# Side-chain substitutions in a minibinder against a DUF2293 protein

The target was a DUF2293 domain-containing protein from Nitratireductor sp.

Target sequence: MITRPGTMRQKEIARRLRALCPLMPLADFNFVLETALAGHLRHLPPSIALQQALTSRIRHAHSEYDALLAEGYDRDSARHFVLDELNAVLARWGSHLRVAPDDDA

Starting binder sequence: NEEPDPNETPEERRERRRRRIRIYKKRLRYLRRKIRRLSRSGSPRARKRLAKYKRIEKQLEAKLAALLA

Predicted complex (target, then binder):
């Protein structure tokens, strides 16, 4: 039976991630899966935790997001500025997901 | 221009430059929209944010000017 915490949740998130980003590099896949299962995201629905982990990974590892924050941009502006980079990474990973601009923007 | 990259063609260099110009112009439009909205508010919080965004706008204008030179 289930002896490890999150076995069904881990399978669900992994299945969703493979379907969402079929061409994703293995290292990024493992990182996103681990992040989506982190304690601070455990109370979220699997689809929400996955999207937060995925976009966080792309921003920090595959965009200018951290550099923009270091230059003094706030998070809302930095997220808006890297949106094209984020969506380009998603496209390269075979995803049909496209993140839209923030509601306040 | 006399700074060739051994692996980059002149056409690739021009395309990279055009992409950065487009990016910076989009960011400027966004910042200017935020600055206009904050300018109408008048609140102490809006004034603080306005000063920050005007600094960022100036930095971005300098980056864009460097690409256009």
């Amino acid at each position: 039976m289930i002896t490890r915490p999150g076995t069904m949740r881990q399978k669900e998130i992994a299945r969703r991630l493979r379907a969402l980003c079929p061409l994703m590099p293995l290292a990024d896949f493992n990182f996103v899966l681990e992040t989506a299962l982190a304690g601070h995201l455990r109370h979220l629905p699997p689809s929400i935790a996955l999207q937060q982990a995925l976009t966080s990974r792309i921003r920090h590892a595959h965009s200018e997001y951290d550099a923009l924050l270091a230059e003094g941009y706030d998070r809302d502006s930095a997220r808006h500025f890297v949106l094209d980079e984020l969506n380009a990474v998603l496209a390269r990973w075979g995803s049909h997901l496209r993140v839209a601009p923030d509601d306040d923007a | 221009n006399e700074e060739p990259d051994p692996n980059e063609t002149p056409e690739e260099r021009r395309e990279r430059r055009r992409r950065r110009i487009r990016i910076y112009k989009k960011r400027l439009r966004y910042l200017r929209r935020k600055i206009r909205r904050l300018s109408r508010s008048g609140s102490p919080r809006a004034r603080k944010r306005l000063a920050k965004y005007k600094r960022i706008e100036k930095q971005l204008e300098a980056k864009l000017a460097a690409l256009l030179a």

All structures and outcomes here come from computed predictions, and no affinity was measured.

## Candidate 1

Predicted binding strength for the R27L, L60G variant seemed lower than for the running best, the starting design. Neither binder settled into a reliable pose, so contacts could not explain the drop. In general terms, leucine removed a positive charge from the binder's first helix, and glycine, which tends to destabilize helices, may have loosened the second.

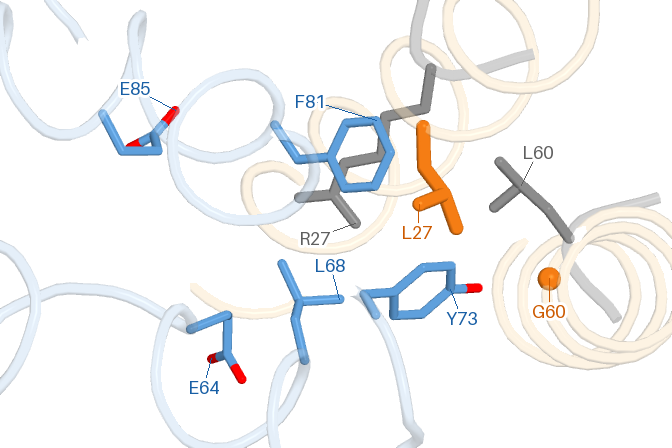
R27L and L60G with target Glu64, Leu68, Tyr73, Phe81 and Glu85, showing old side chains in gray, new ones in orange and target residues in blue. Each close-up shows one of several predicted models, with close polar atoms joined by dashes; the discussion ignores those that don't recur across predictions.

## Candidate 2

R49N with K52G appeared to have little effect on predicted binding. Two long, basic side chains left the binder's second helix, and neither Asn49 nor Gly52 held a consistent contact with the target. The starting design remained the running best.

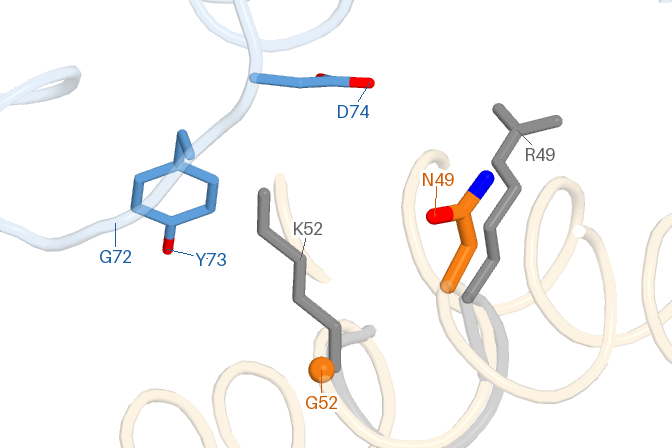
K52G and R49N with target Gly72, Tyr73 and Asp74.

## Candidate 3

Our model estimated that R27E with K63Y diminished binding. The pair reversed a positive charge on the binder's first helix and removed another from the second. That might be unfavorable near acidic target residues, but the placement of both binders was too uncertain to tell.

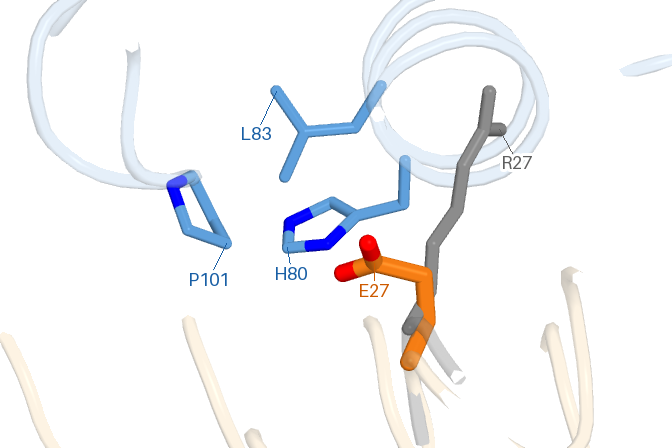
R27E with target His80, Leu83 and Pro101, the old binder superimposed on the new pose.

## Candidate 4

For the R27F, I56P variant, predicted affinity fell relative to the running best. Again there was no dependable pose. Proline lacks the backbone NH needed for helical hydrogen bonding and may have distorted the binder's second helix, though its effect could not be separated from that of Phe27.

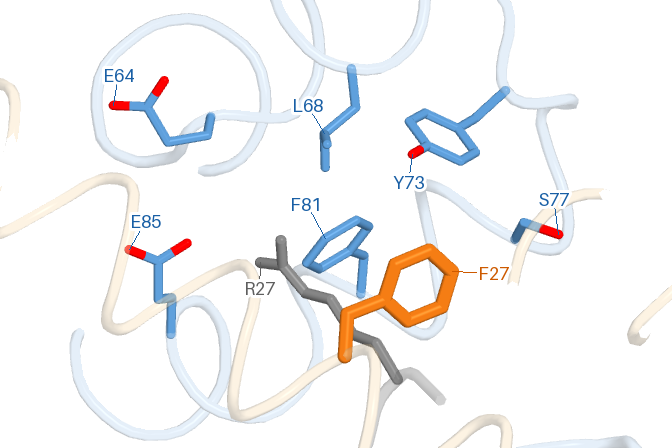
R27F with target Glu64, Leu68, Tyr73, Ser77, Phe81 and Glu85.

## Candidate 5

For modelled binding to the target, Y53R with Q59Y was detrimental. The binder's second helix gained a positive charge, losing an aromatic ring at one position and acquiring one at another. With the binding mode still unresolved, no contact accounted for the result.

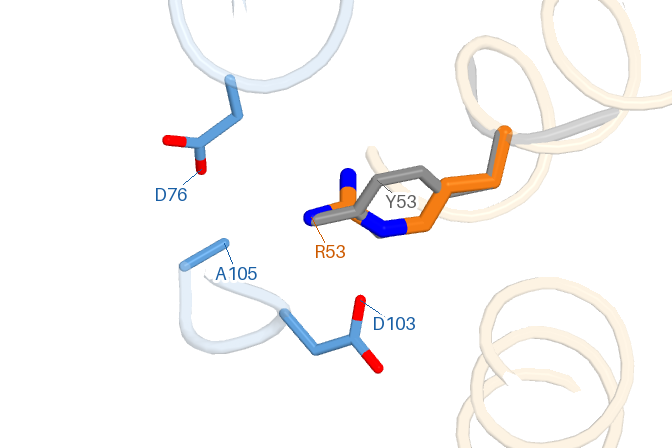
Y53R with target Asp76, Asp103 and Ala105, the old binder overlaid on the new pose.

## Candidate 6

Predicted binding strength for the R27Y, K63E variant seemed below that of the running best. As in candidate 3, binder positions 27 and 63 both lost their positive charge, this time with the tyrosine and glutamate exchanged. Neither arrangement yielded a trustworthy pose.

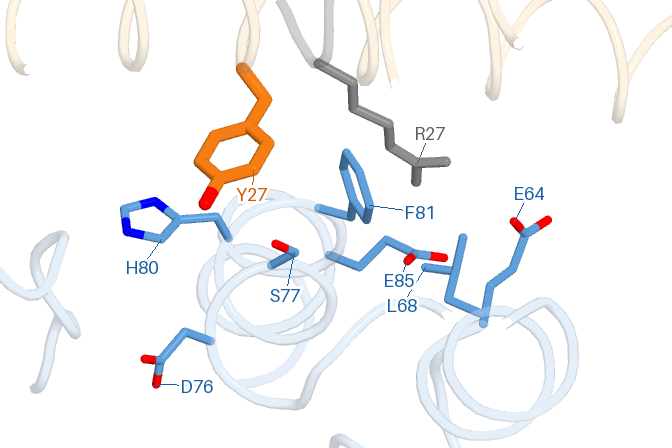
R27Y with target Glu64, Leu68, Asp76, Ser77, His80, Phe81 and Glu85.

## Candidate 7

K26R with K34L appeared to impair predicted binding. Both lay on the binder's first helix, where Arg26 preserved a charge and Leu34 replaced one with a hydrophobic group. The complex remained poorly defined, leaving the cause open.

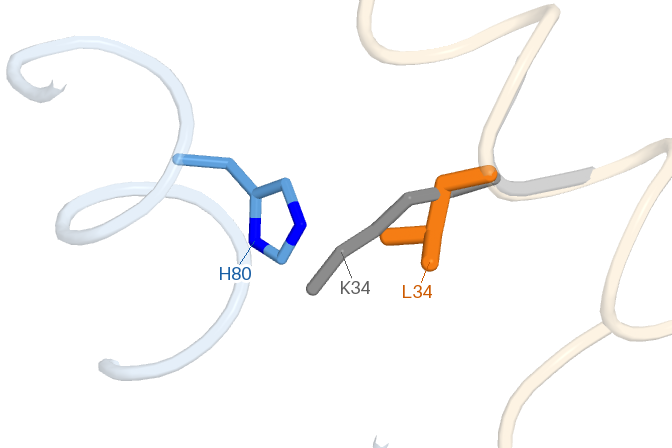
K34L with target His80, the old binder superimposed on the new pose.

## Candidate 8

Our model estimated that R27I with Q59R weakened binding, so the starting design was retained. The binder's net charge was unchanged, as one arginine left the first helix and another joined the second. The location of the charge may therefore have mattered, although no reliable pose supported this inference.

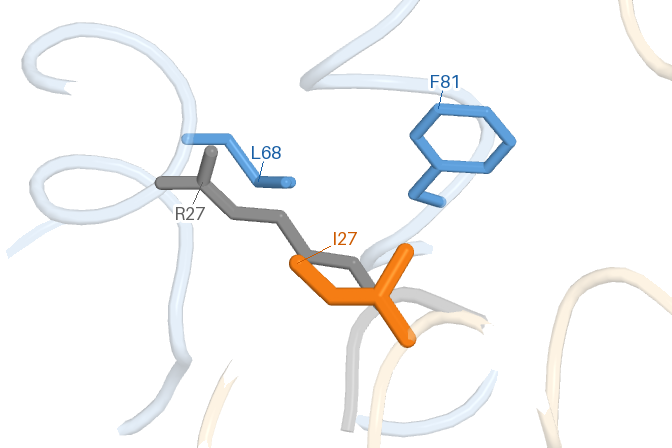
R27I with target Leu68 and Phe81, the old binder overlaid on the new pose.

## Candidate 9

For the I23K, R47K variant, predicted affinity rose relative to the running best, and both substitutions were carried forward. A defined pose emerged in which Lys23, on the binder's first helix, formed a salt bridge with Glu64 in a target loop. Lys47, on the second helix, made no lasting contact. Isoleucine cannot pair with a carboxylate, so I23K was the likelier contributor, though it was never tried alone.

The pose also revealed other contacts. Binder Arg27 paired with the same Glu64 and rested against target Phe81, while binder Lys63 paired with target Glu71. In hindsight, this offered a possible reason why the earlier replacements at those positions had fared poorly.

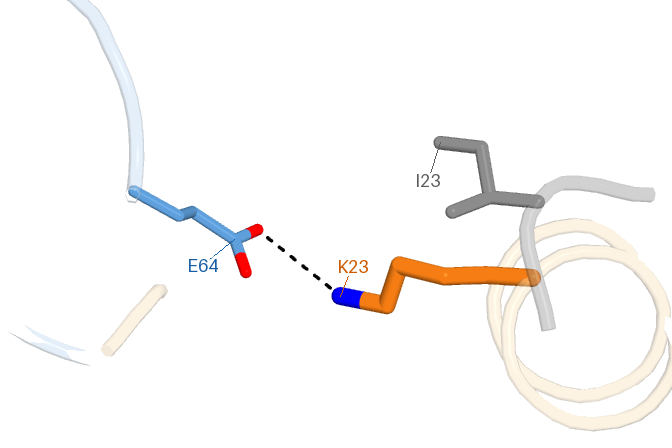
I23K with target Glu64.

## Candidate 10

For predicted binding, R27V with K52F was strongly detrimental. In the running best, binder Arg27 had engaged target Glu64 and Phe81, and binder Lys52 had lain against target Gly72 and hydrogen-bonded to its backbone. The variant had no reliable pose. Valine cannot form a salt bridge, and a phenylalanine side chain cannot donate that hydrogen bond, so either loss may have contributed.

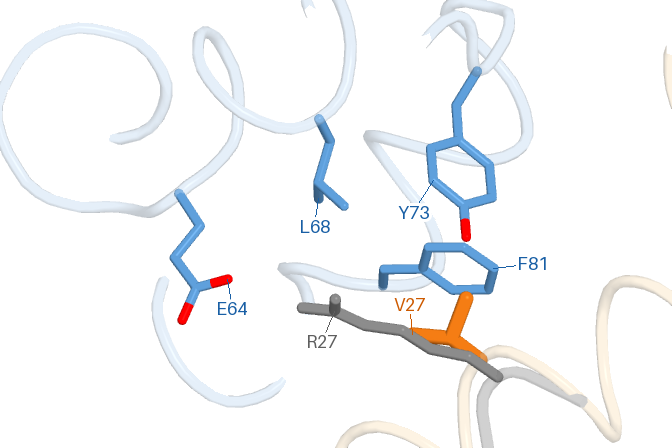
R27V with target Glu64, Leu68, Tyr73 and Phe81, the variant superimposed on the earlier design's pose.

## Candidate 11

Predicted binding strength for the R27A, R37K variant seemed lower than for the running best. The defined pose was again lost. Binder Arg37 had only grazed target Asp104, and lysine kept its charge, whereas Ala27 offered neither the charge for target Glu64 nor the length to cover Phe81. R27A was thus the more plausible cause.

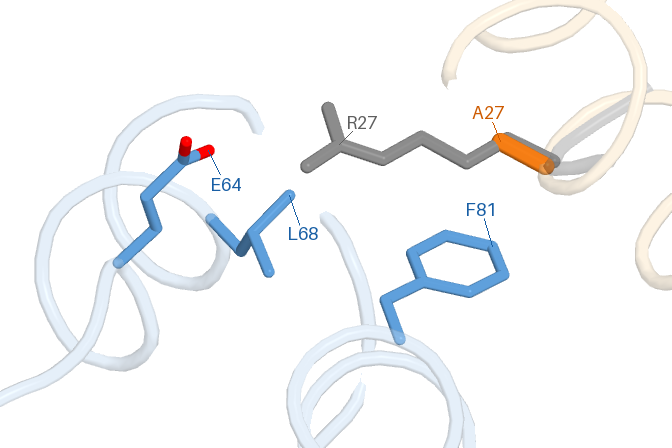
R27A with target Glu64, Leu68 and Phe81, the variant overlaid on the earlier design's pose.

## Candidate 12

R27M with K63Q appeared to impair modelled binding. Both new side chains were flexible but uncharged, so neither could reproduce the salt bridges from binder Arg27 to target Glu64 and from binder Lys63 to target Glu71. The pose became uncertain, suggesting that length could not stand in for charge at one or both positions.

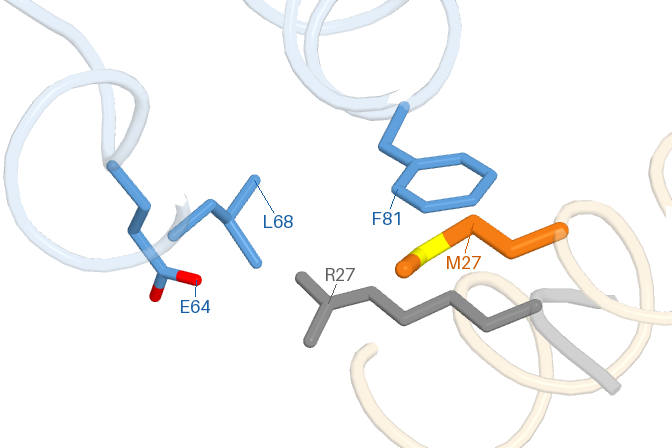
R27M with target Glu64, Leu68 and Phe81.

## Candidate 13

Our model estimated that R37M with Y53L left binding about the same. Binder Met37 packed against target Ala105, where arginine had merely brushed Asp104. Binder Leu53 lost the tyrosine's hydrogen bond to target Asp74 and only skimmed Asp74 and Ser77. Elsewhere, binder Leu31 and Ile56 gained contacts with target Phe81 and Gly72, respectively. The added packing may have offset the lost hydrogen bond, and candidate 9 remained the running best.

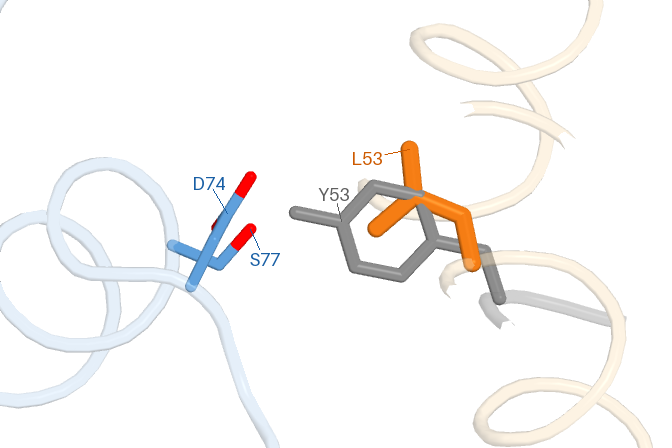
Y53L with target Asp74 and Ser77.

## Candidate 14

For the R37K, R49E variant, predicted affinity stayed roughly level, and the pair was not kept. Binder Arg49 had formed a salt bridge with target Asp74, but neither Glu49 nor Lys37 maintained a target contact. Binder Lys52 also stopped packing against target Gly72. That salt bridge therefore seemed dispensable, perhaps because exposed ion pairs compete with water. The tolerance of R37K here also strengthened the case against R27A in candidate 11.

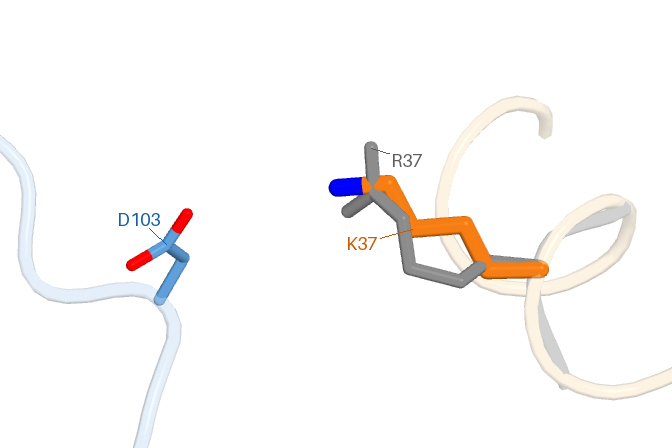
R37K with target Asp103, the old binder superimposed on the new pose.

## Candidate 15

For predicted binding, R22V with I56H was highly beneficial, and this variant became the running best. Position 22, on the binder's first helix, had no consistent target contact as either arginine or valine. On the second helix, Ile56 had packed against target Tyr73, and His56 lay against both Gly72 and Tyr73. Binder Leu31 gained packing with target Phe81, while binder Lys34 lost a salt bridge with target Asp74.

A flat, polar ring may suit this loop, where glycine leaves the backbone accessible. However, similar packing gains had accompanied no predicted improvement in candidate 13, so the contacts did not fully explain the size of this one, and an indirect effect of Val22 remained possible.

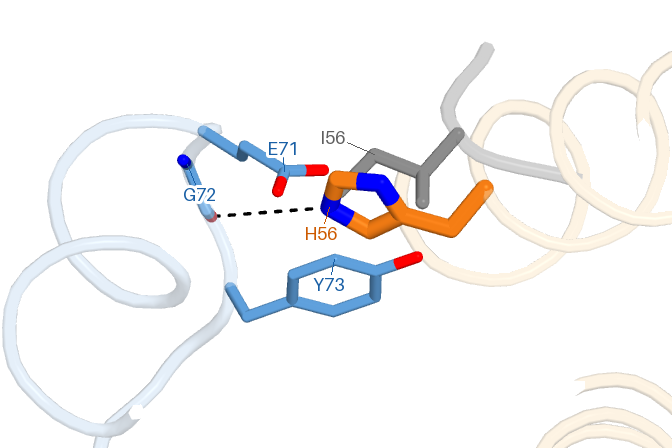
I56H with target Glu71, Gly72 and Tyr73.

## Candidate 16

Predicted binding strength for the K34R, H56Y variant seemed about level with the running best. Binder Arg34 packed against target Asp104, where lysine had touched Ala105. Binder Tyr56 hydrogen-bonded to the backbone of target Gly72 and Asp74 and packed against Tyr73 and Asp74, where histidine had covered Gly72 and Tyr73.

Binder Lys52 exchanged its hydrogen bond to Gly72 for a salt bridge with Asp74, and binder Leu60 reached target Phe81. The new interactions may simply have compensated for those they replaced, and neither substitution was carried forward.

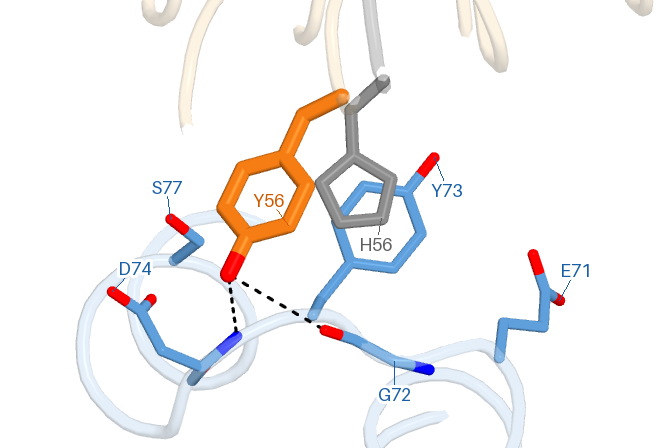
H56Y with target Glu71, Gly72, Tyr73, Asp74 and Ser77.

## What the predictions favored

The best design overall was candidate 15, carrying R22V, I23K, R47K and I56H. It had a confidently modelled interface and was predicted to bind far better than the starting design.

Final binder sequence: NEEPDPNETPEERRERRRRRIVKYKKRLRYLRRKIRRLSRSGSPRAKKRLAKYKRHEKQLEAKLAALLA

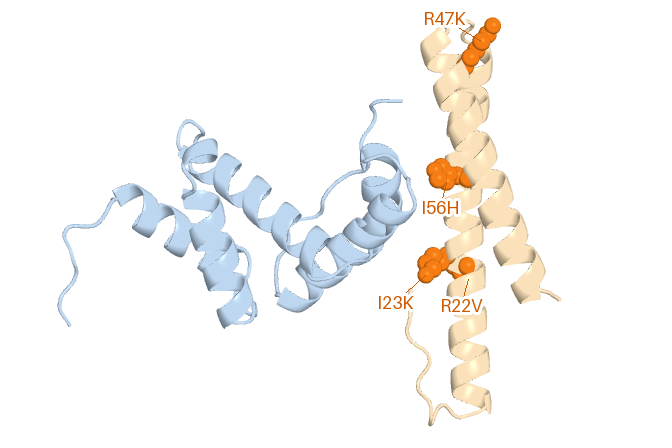
The whole final complex, with the target in pale blue, the binder in pale orange and side chains that differ from the start as orange spheres.

The predictions favored long, basic side chains facing the target's acidic residues: binder Lys23 and Arg27 at Glu64, Lys26 at Asp84, and Lys63 at Glu71. Aromatic and hydrophobic packing accompanied these pairs, with binder Tyr30 against target Ser77, His80 and Phe81, and binder Leu31 against target Tyr73 and Phe81.

At the target loop from Gly72 to Asp74, the favored arrangement combined a ring at binder position 56, histidine or possibly tyrosine, with hydrogen bonds from binder Lys52 and Tyr53. Binder positions 37, 49 and 53 seemed more tolerant, and the first of these, like Lys34, rested against the target's terminal Ala105.

The clearest thing to avoid was replacing binder Arg27, which supplied both charge and packing. Every variant lacking it had weaker predicted binding, although each also carried a second substitution. With the same caveat, the predictions argued against removing the charge of binder Lys63, or placing proline at position 56 or glycine at position 60 in the binder's second helix.